# Side-chain swaps in a minibinder against a Strongyloidea phosphatase domain protein

The target was a tyrosine-protein phosphatase domain-containing protein from Strongyloidea.

Target sequence: MTMNDCRLPQNLNKNRYRDVCPYDATRVHLVSSPNGDYINANYVNMEIPSSGIVNRYIACQGPLAHTSADHWLMVWEQLCTHIVMLTTTIERGRAKCHQYWPRLHESHEYGRLLVTCIRDRETPNCSYREFAVKDRTVRY

Starting binder: VSIFQLSPEVAKKLREQGIPEQGIARADSPEELRRFVEIVKRYLERAGLPELVEELEEVVQQHIERN

Every structure and every change in binding here was predicted by computation, and none was confirmed by measurement.

Trial 1. We began with four binder swaps: Ser2 to Trp, Gln5 to Leu, Arg35 to Leu and Ile39 to Met. Ser2 and Gln5, on the first strand, hydrogen-bonded to the target's Tyr128 and Arg129, while the two helix residues touched its Met46, Ile48 and Tyr57. In predicted binding, the result was inferior to the starting design, which remained our reference, the best so far. No reliable bound arrangement emerged, so no single swap could be blamed.

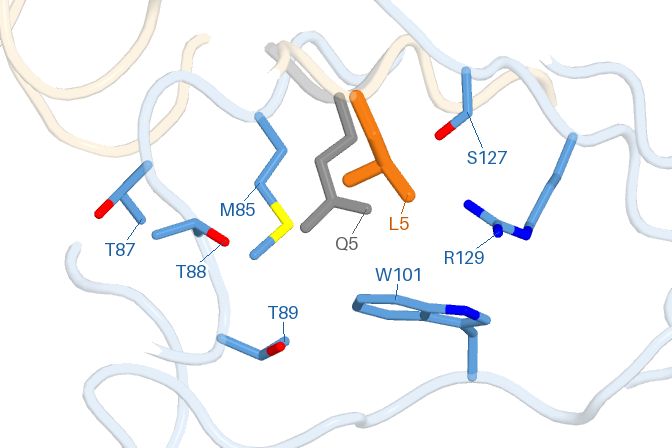
Gln5 to Leu near target Met85, Thr87 and Arg129, with the old side chain gray, the new one orange and target residues blue. Each close-up shows one of several predicted models, with close polar atoms joined by dashes; the description keeps to bonds found in a majority of the models.

Trial 2. Gly23 to Leu changed a second-strand residue whose only contact was a backbone hydrogen bond to target Val84. What we got was an improvement in predicted binding, and a new reference. Leucine kept that bond and reached the target's Ala59 and Leu86, probably covering nonpolar surface that glycine had left bare.

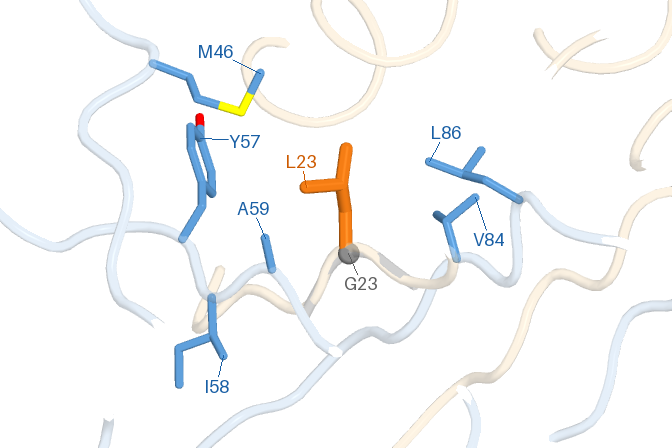
Gly23 to Leu, with target Ala59, Val84 and Leu86.

Trial 3. Val1 to Tyr, Ile3 to Val, Ile24 to Val and Ala25 to Met altered both strands, where they met target residues including Tyr57, Val75 and Ile83. What these swaps did, basically, was reduce computed binding, and they were dropped. The new valines lost the target's Trp72, Tyr100 and Cys60. Thinner packing may have outweighed the tyrosine's added contacts, though the swaps were not separated.

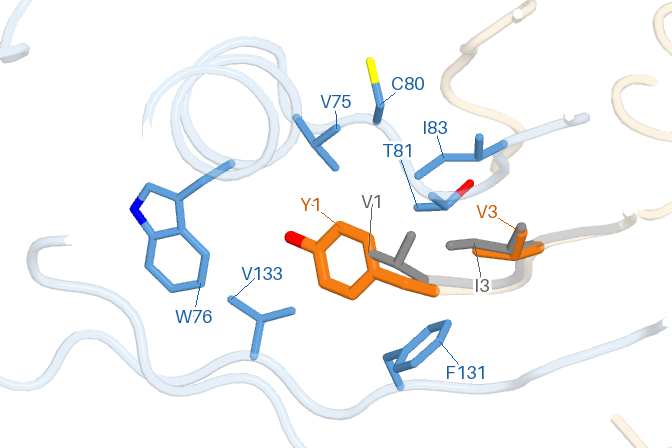
Val1 to Tyr and Ile3 to Val, with target Val75, Ile83 and Phe131.

Trial 4. Next came Glu21 to Leu, Leu23 to Ile and Phe36 to Tyr. Glu21 formed a salt bridge with target Arg16, Leu23 touched target Ala59 and Leu86, and Phe36 lay against target Tyr57, His82 and Val84. Introducing the three sharply lowered predicted affinity, so the reference stood. The complex was too uncertain to suggest a cause.

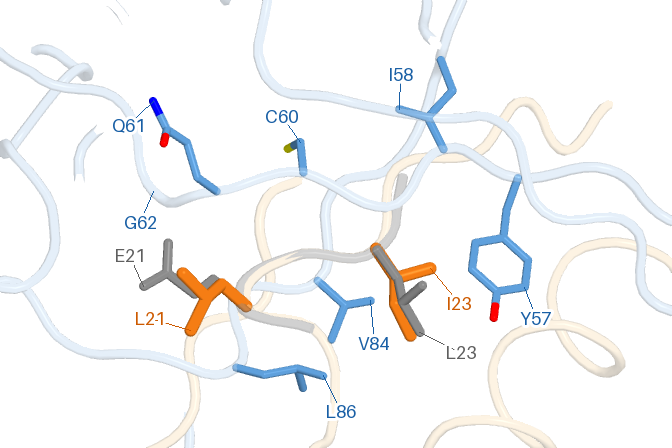
Glu21 to Leu and Leu23 to Ile, with target Gln61, Val84 and Leu86.

Trial 5. Glu21 to Val was tried alone. Besides its salt bridge, this loop glutamate hydrogen-bonded to the backbone of target Gly62. The prediction was that binding would be compromised, and the swap was set aside. Valine still touched the target's Gln61 and Thr87 but made neither polar link, which likely hurt in this setting.

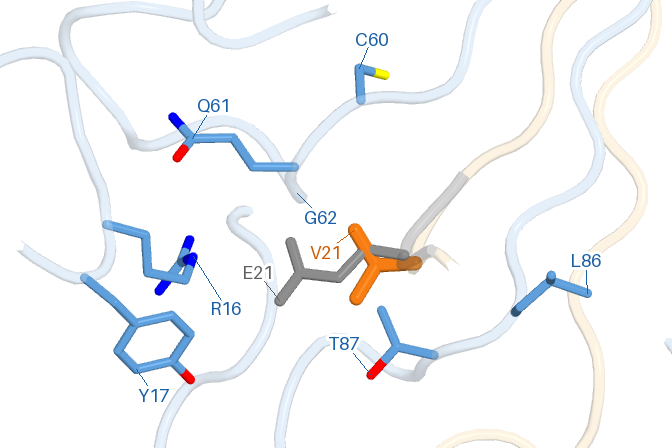
Glu21 to Val, with target Arg16, Gly62 and Thr87.

Trial 6. Lys12 to Arg, Glu21 to Asp and Leu56 to Phe changed that same glutamate and two helix residues without steady target contacts. Together they made the binder superior in modelled binding, and all were carried forward. Asp21 lost the salt bridge but kept the bond to target Gly62, Phe56 reached target Val84, and Arg12 sat near the like-charged target Arg92. The added packing may have helped, and the salt bridge seemed dispensable.

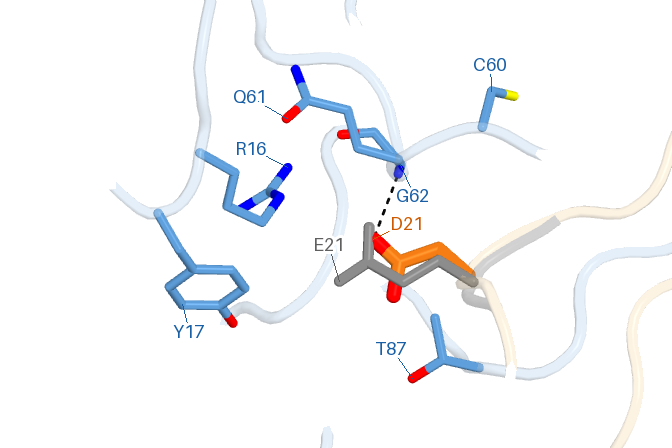
Glu21 to Asp, with target Arg16, Cys60 and Gly62.

Trial 7. Pro8 to Glu replaced a residue at the start of the first helix that rested on target Thr88. It brought a decline in predicted binding, so proline stayed. Glutamate kept that contact and bonded to the backbone of target Arg92, but also lay against target Glu91. Bringing two acids together may have carried a cost.

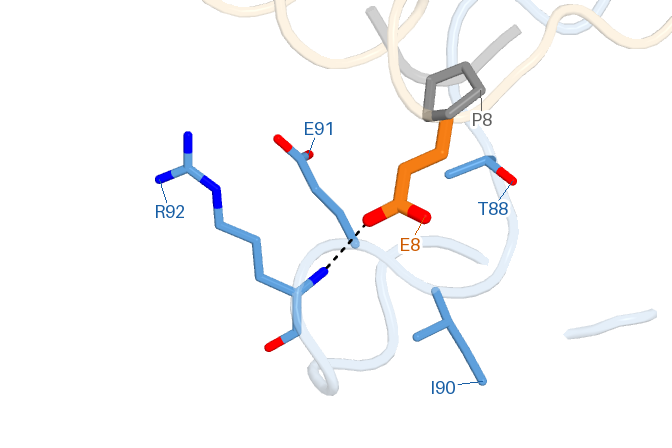
Pro8 to Glu, with target Thr88, Glu91 and Arg92.

Trial 8. Leu6 to Lys changed a first-strand residue that paired with the backbone of target Met85 and touched target Cys126. What it did was greatly reduce computed binding, and it was discarded. Lysine only grazed the target, the backbone bond vanished, and neighbouring contacts went too. A charge was probably ill suited to this nonpolar spot.

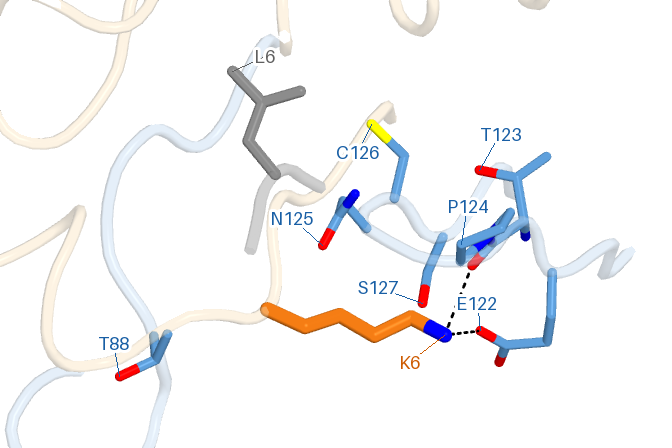
Leu6 to Lys, with the old binder laid onto the new pose, near target Thr88, Asn125 and Cys126.

Trial 9. Asp21 to Val returned to the loop, where aspartate bonded to the backbone of the target's Cys60, Gly62 and Leu86. Introducing valine lowered predicted affinity steeply, and the reference held. Of those bonds only the one to Leu86 survived, again suggesting that polar links mattered with the surrounding binder unchanged.

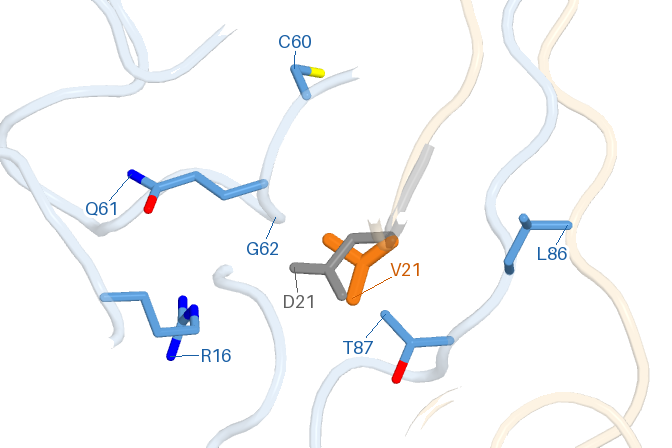
Asp21 to Val, with target Cys60, Gly62 and Leu86.

Trial 10. Arg26 to Tyr altered the loop after the second strand, where arginine leaned on target Leu79. With this swap, binding was expected to be badly compromised, so arginine remained. Tyrosine lay against the target's Tyr57 and His82 instead, while the binder's Asp21 and Gln22 each lost a hydrogen bond. The relocated ring may have disturbed the strand's fit.

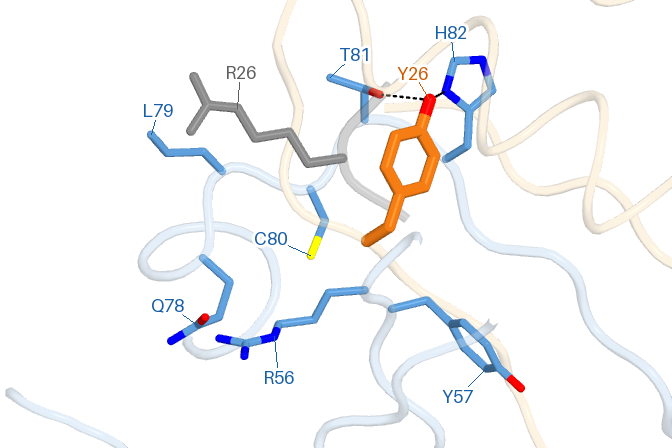
Arg26 to Tyr, with target Tyr57, Leu79 and His82.

Trial 11. Leu6 to Met, Pro8 to Glu, Asp21 to Val and Leu52 to Ala replaced residues touching the target's Cys126, Thr88, Gly62 and Asn125, respectively. For predicted binding, this combination was superior, and it became the reference. Met6 met target Leu86, Ala52 kept its contact, Glu8 lay near target Glu91, and Val21 again lost two hydrogen bonds. Two of these swaps had been unfavorable alone, so their effects apparently depended on context. Met6 or Ala52 may have compensated, but neither was isolated.

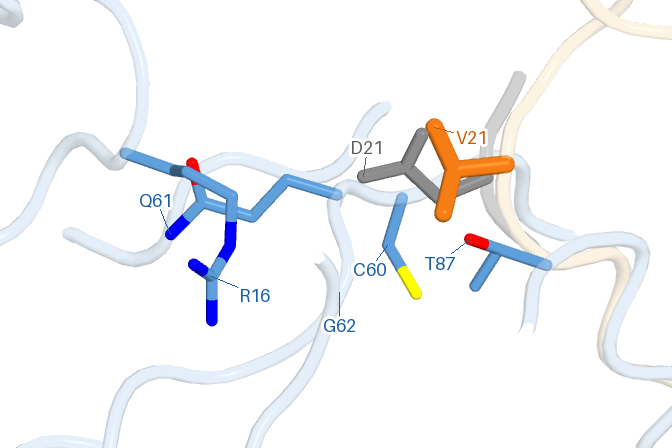
Asp21 to Val, with target Gln61, Gly62 and Thr87.

Trial 12. Asp28 to Asn removed a charge from a loop residue that only brushed target Thr81. We got an improvement in computed binding, and kept it. Asparagine made equally little contact, and although the binder's Glu55 gained packing on target Thr123, the contacts offered no clear explanation.

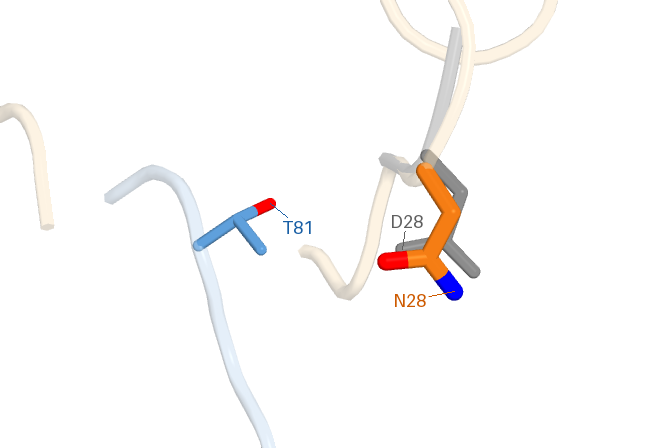
Asp28 to Asn, with target Thr81.

Trial 13. Val59 to Leu lengthened a third-helix side chain that touched target Tyr128. Basically, this boosted predicted binding and gave a new reference. Leucine also reached the target's Arg121, Thr123, Cys126 and Ser127, so the extra carbon probably let the helix cover this patch more fully.

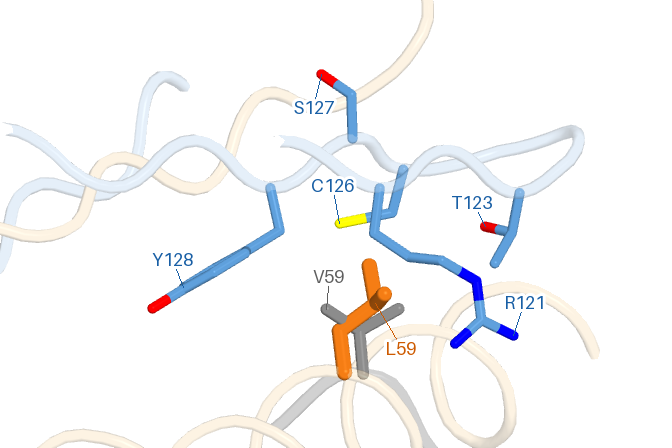
Val59 to Leu, with target Arg121, Thr123, Cys126 and Tyr128.

Trial 14. Val37 to Met changed a second-helix residue with no consistent target contact. Introducing it kept modelled affinity about the same, and it was not adopted. Methionine reached target Val84, but contacts elsewhere came and went, perhaps cancelling any benefit.

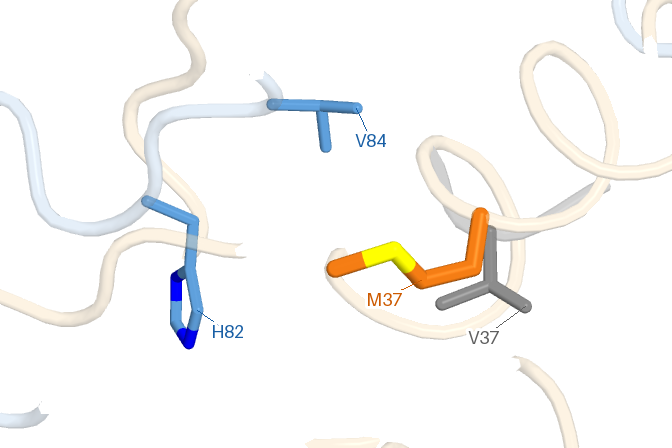
Val37 to Met, with target His82 and Val84.

Trial 15. Ala27 to Pro changed a loop residue whose backbone hydrogen-bonded to target Thr81. The swap weakened predicted binding and was dropped. Proline touched target His82, but both it and the binder's Ala25 lost a bond to Thr81. Proline lacks an amide hydrogen and restricts the backbone, which plausibly explained those losses.

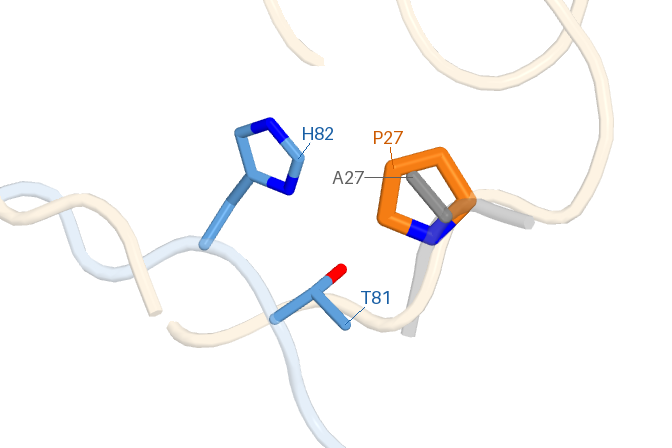
Ala27 to Pro, with target Thr81 and His82.

Trial 16. Gln22 to Lys replaced a second-strand residue that hydrogen-bonded to the target's Cys60, Gln61, His71 and Tyr100 and lay against its Met85. The computation indicated that binding would be severely compromised, so glutamine stayed. Lysine retained only packing on Cys60. An amide both donates and accepts hydrogen bonds, and a charged donor probably could not fill that role.

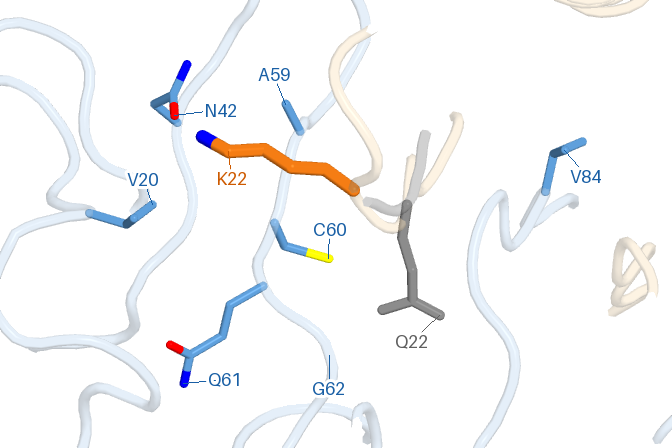
Gln22 to Lys, with target Ala59, Cys60 and Gln61.

Trial 17. Ile19 to Leu moved a branch point in a loop side chain resting on target Leu86. In predicted binding, this made the binder superior to the reference, which it replaced. Leucine touched the same residue, while the binder's Gln5 gained a bond to the backbone of target Thr87. A subtle change of fit was possible, but the contacts did not settle it.

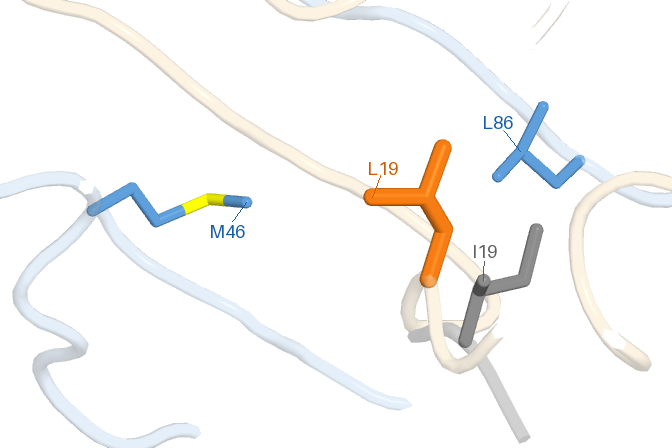
Ile19 to Leu, with target Met46 and Leu86.

Trial 18. Gln5 to Arg, Arg12 to Ala, Leu19 to Ile and Glu58 to Met came together. Gln5 bonded to target Thr87 and Arg129, Arg12 paired with target Glu91, Leu19 touched target Leu86, and Glu58 had no steady partner. We got essentially no shift in computed binding, and the reference stood. The side-chain bonds of Gln5 and Arg12 disappeared, perhaps offset by new bonds from the binder's Arg15 to target Thr88.

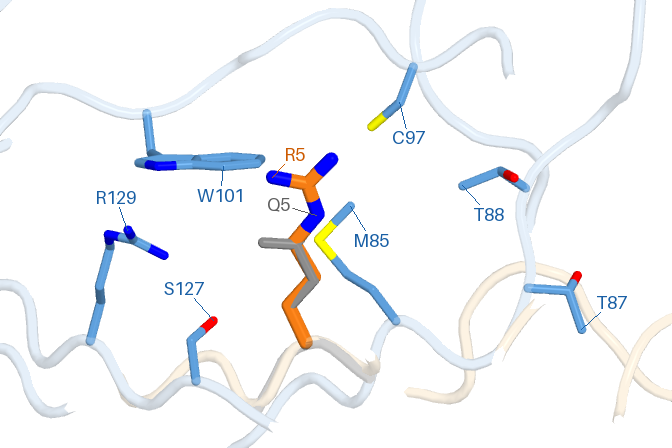
Gln5 to Arg, with target Met85, Trp101 and Arg129.

Trial 19. The swaps were Arg15 to Gln, Ile24 to Met and Leu59 to Met. Arg15 formed a salt bridge with target Glu91, Ile24 touched target Ile58, Cys80 and Ile83, and Leu59 covered the patch around target Cys126. Their effect was to reduce predicted binding, and they were not kept. Both methionines touched more residues, but the binder's positions 12 and 15 lost their salt bridges to Glu91, which may have outweighed that packing.

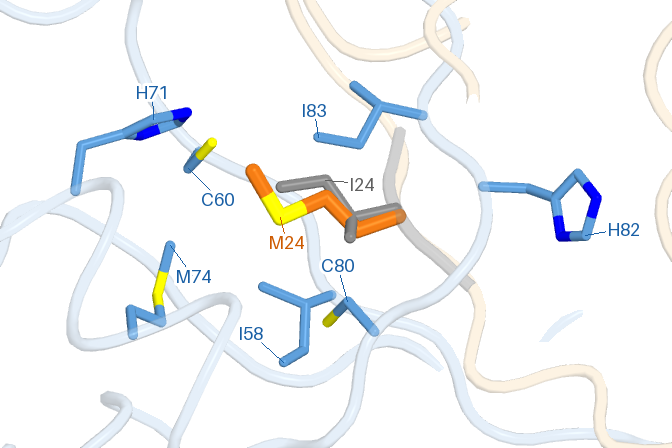
Ile24 to Met, with target Ile58, His71, Met74 and Ile83.

The best design overall came from trial 17 and was predicted to bind far better than the start, with a confidently modelled interface. It carried Leu6 to Met, Pro8 to Glu, Lys12 to Arg, Ile19 to Leu, Glu21 to Val, Gly23 to Leu, Asp28 to Asn, Leu52 to Ala, Leu56 to Phe and Val59 to Leu.

Final binder: VSIFQMSEEVARKLREQGLPVQLIARANSPEELRRFVEIVKRYLERAGLPEAVEEFEELVQQHIERN

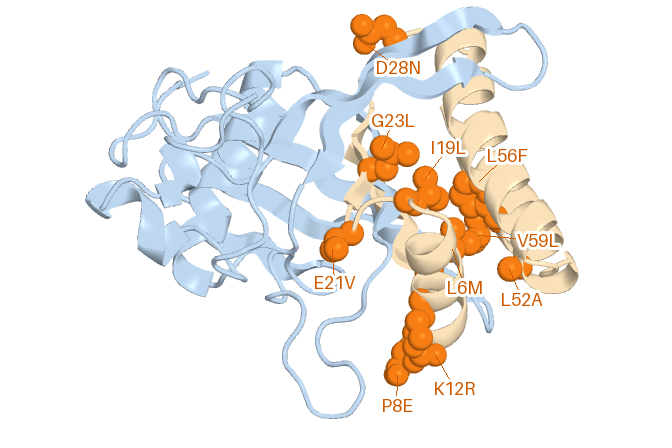
The whole final complex, with the target pale blue, the binder pale orange and side chains that differ from the start as orange spheres.

So what did this target want? The predictions favored two binder strands, positions 1 to 6 and 22 to 25, paired with the target's backbone along Thr81 to Met85 and its neighbouring strands. Around them they favored nonpolar side chains: leucine or methionine at binder position 6, leucine at 19 against target Leu86, leucine at 23, finally against target Met46 and Tyr57, and leucine at 59 against target Cys126 and Tyr128. Among polar binder residues, they favored Gln22 with its hydrogen bonds, Arg26 and a neutral Asn28. Support for the binder's Ile3, Ile24 and Arg15 came only from grouped swaps.

The predictions argued against lysine at binder positions 6 and 22, tyrosine at 26 and proline at 27. Glutamate at 8 and valine at 21 were accepted only alongside other changes, and touching more of the target did not by itself guarantee better predicted binding.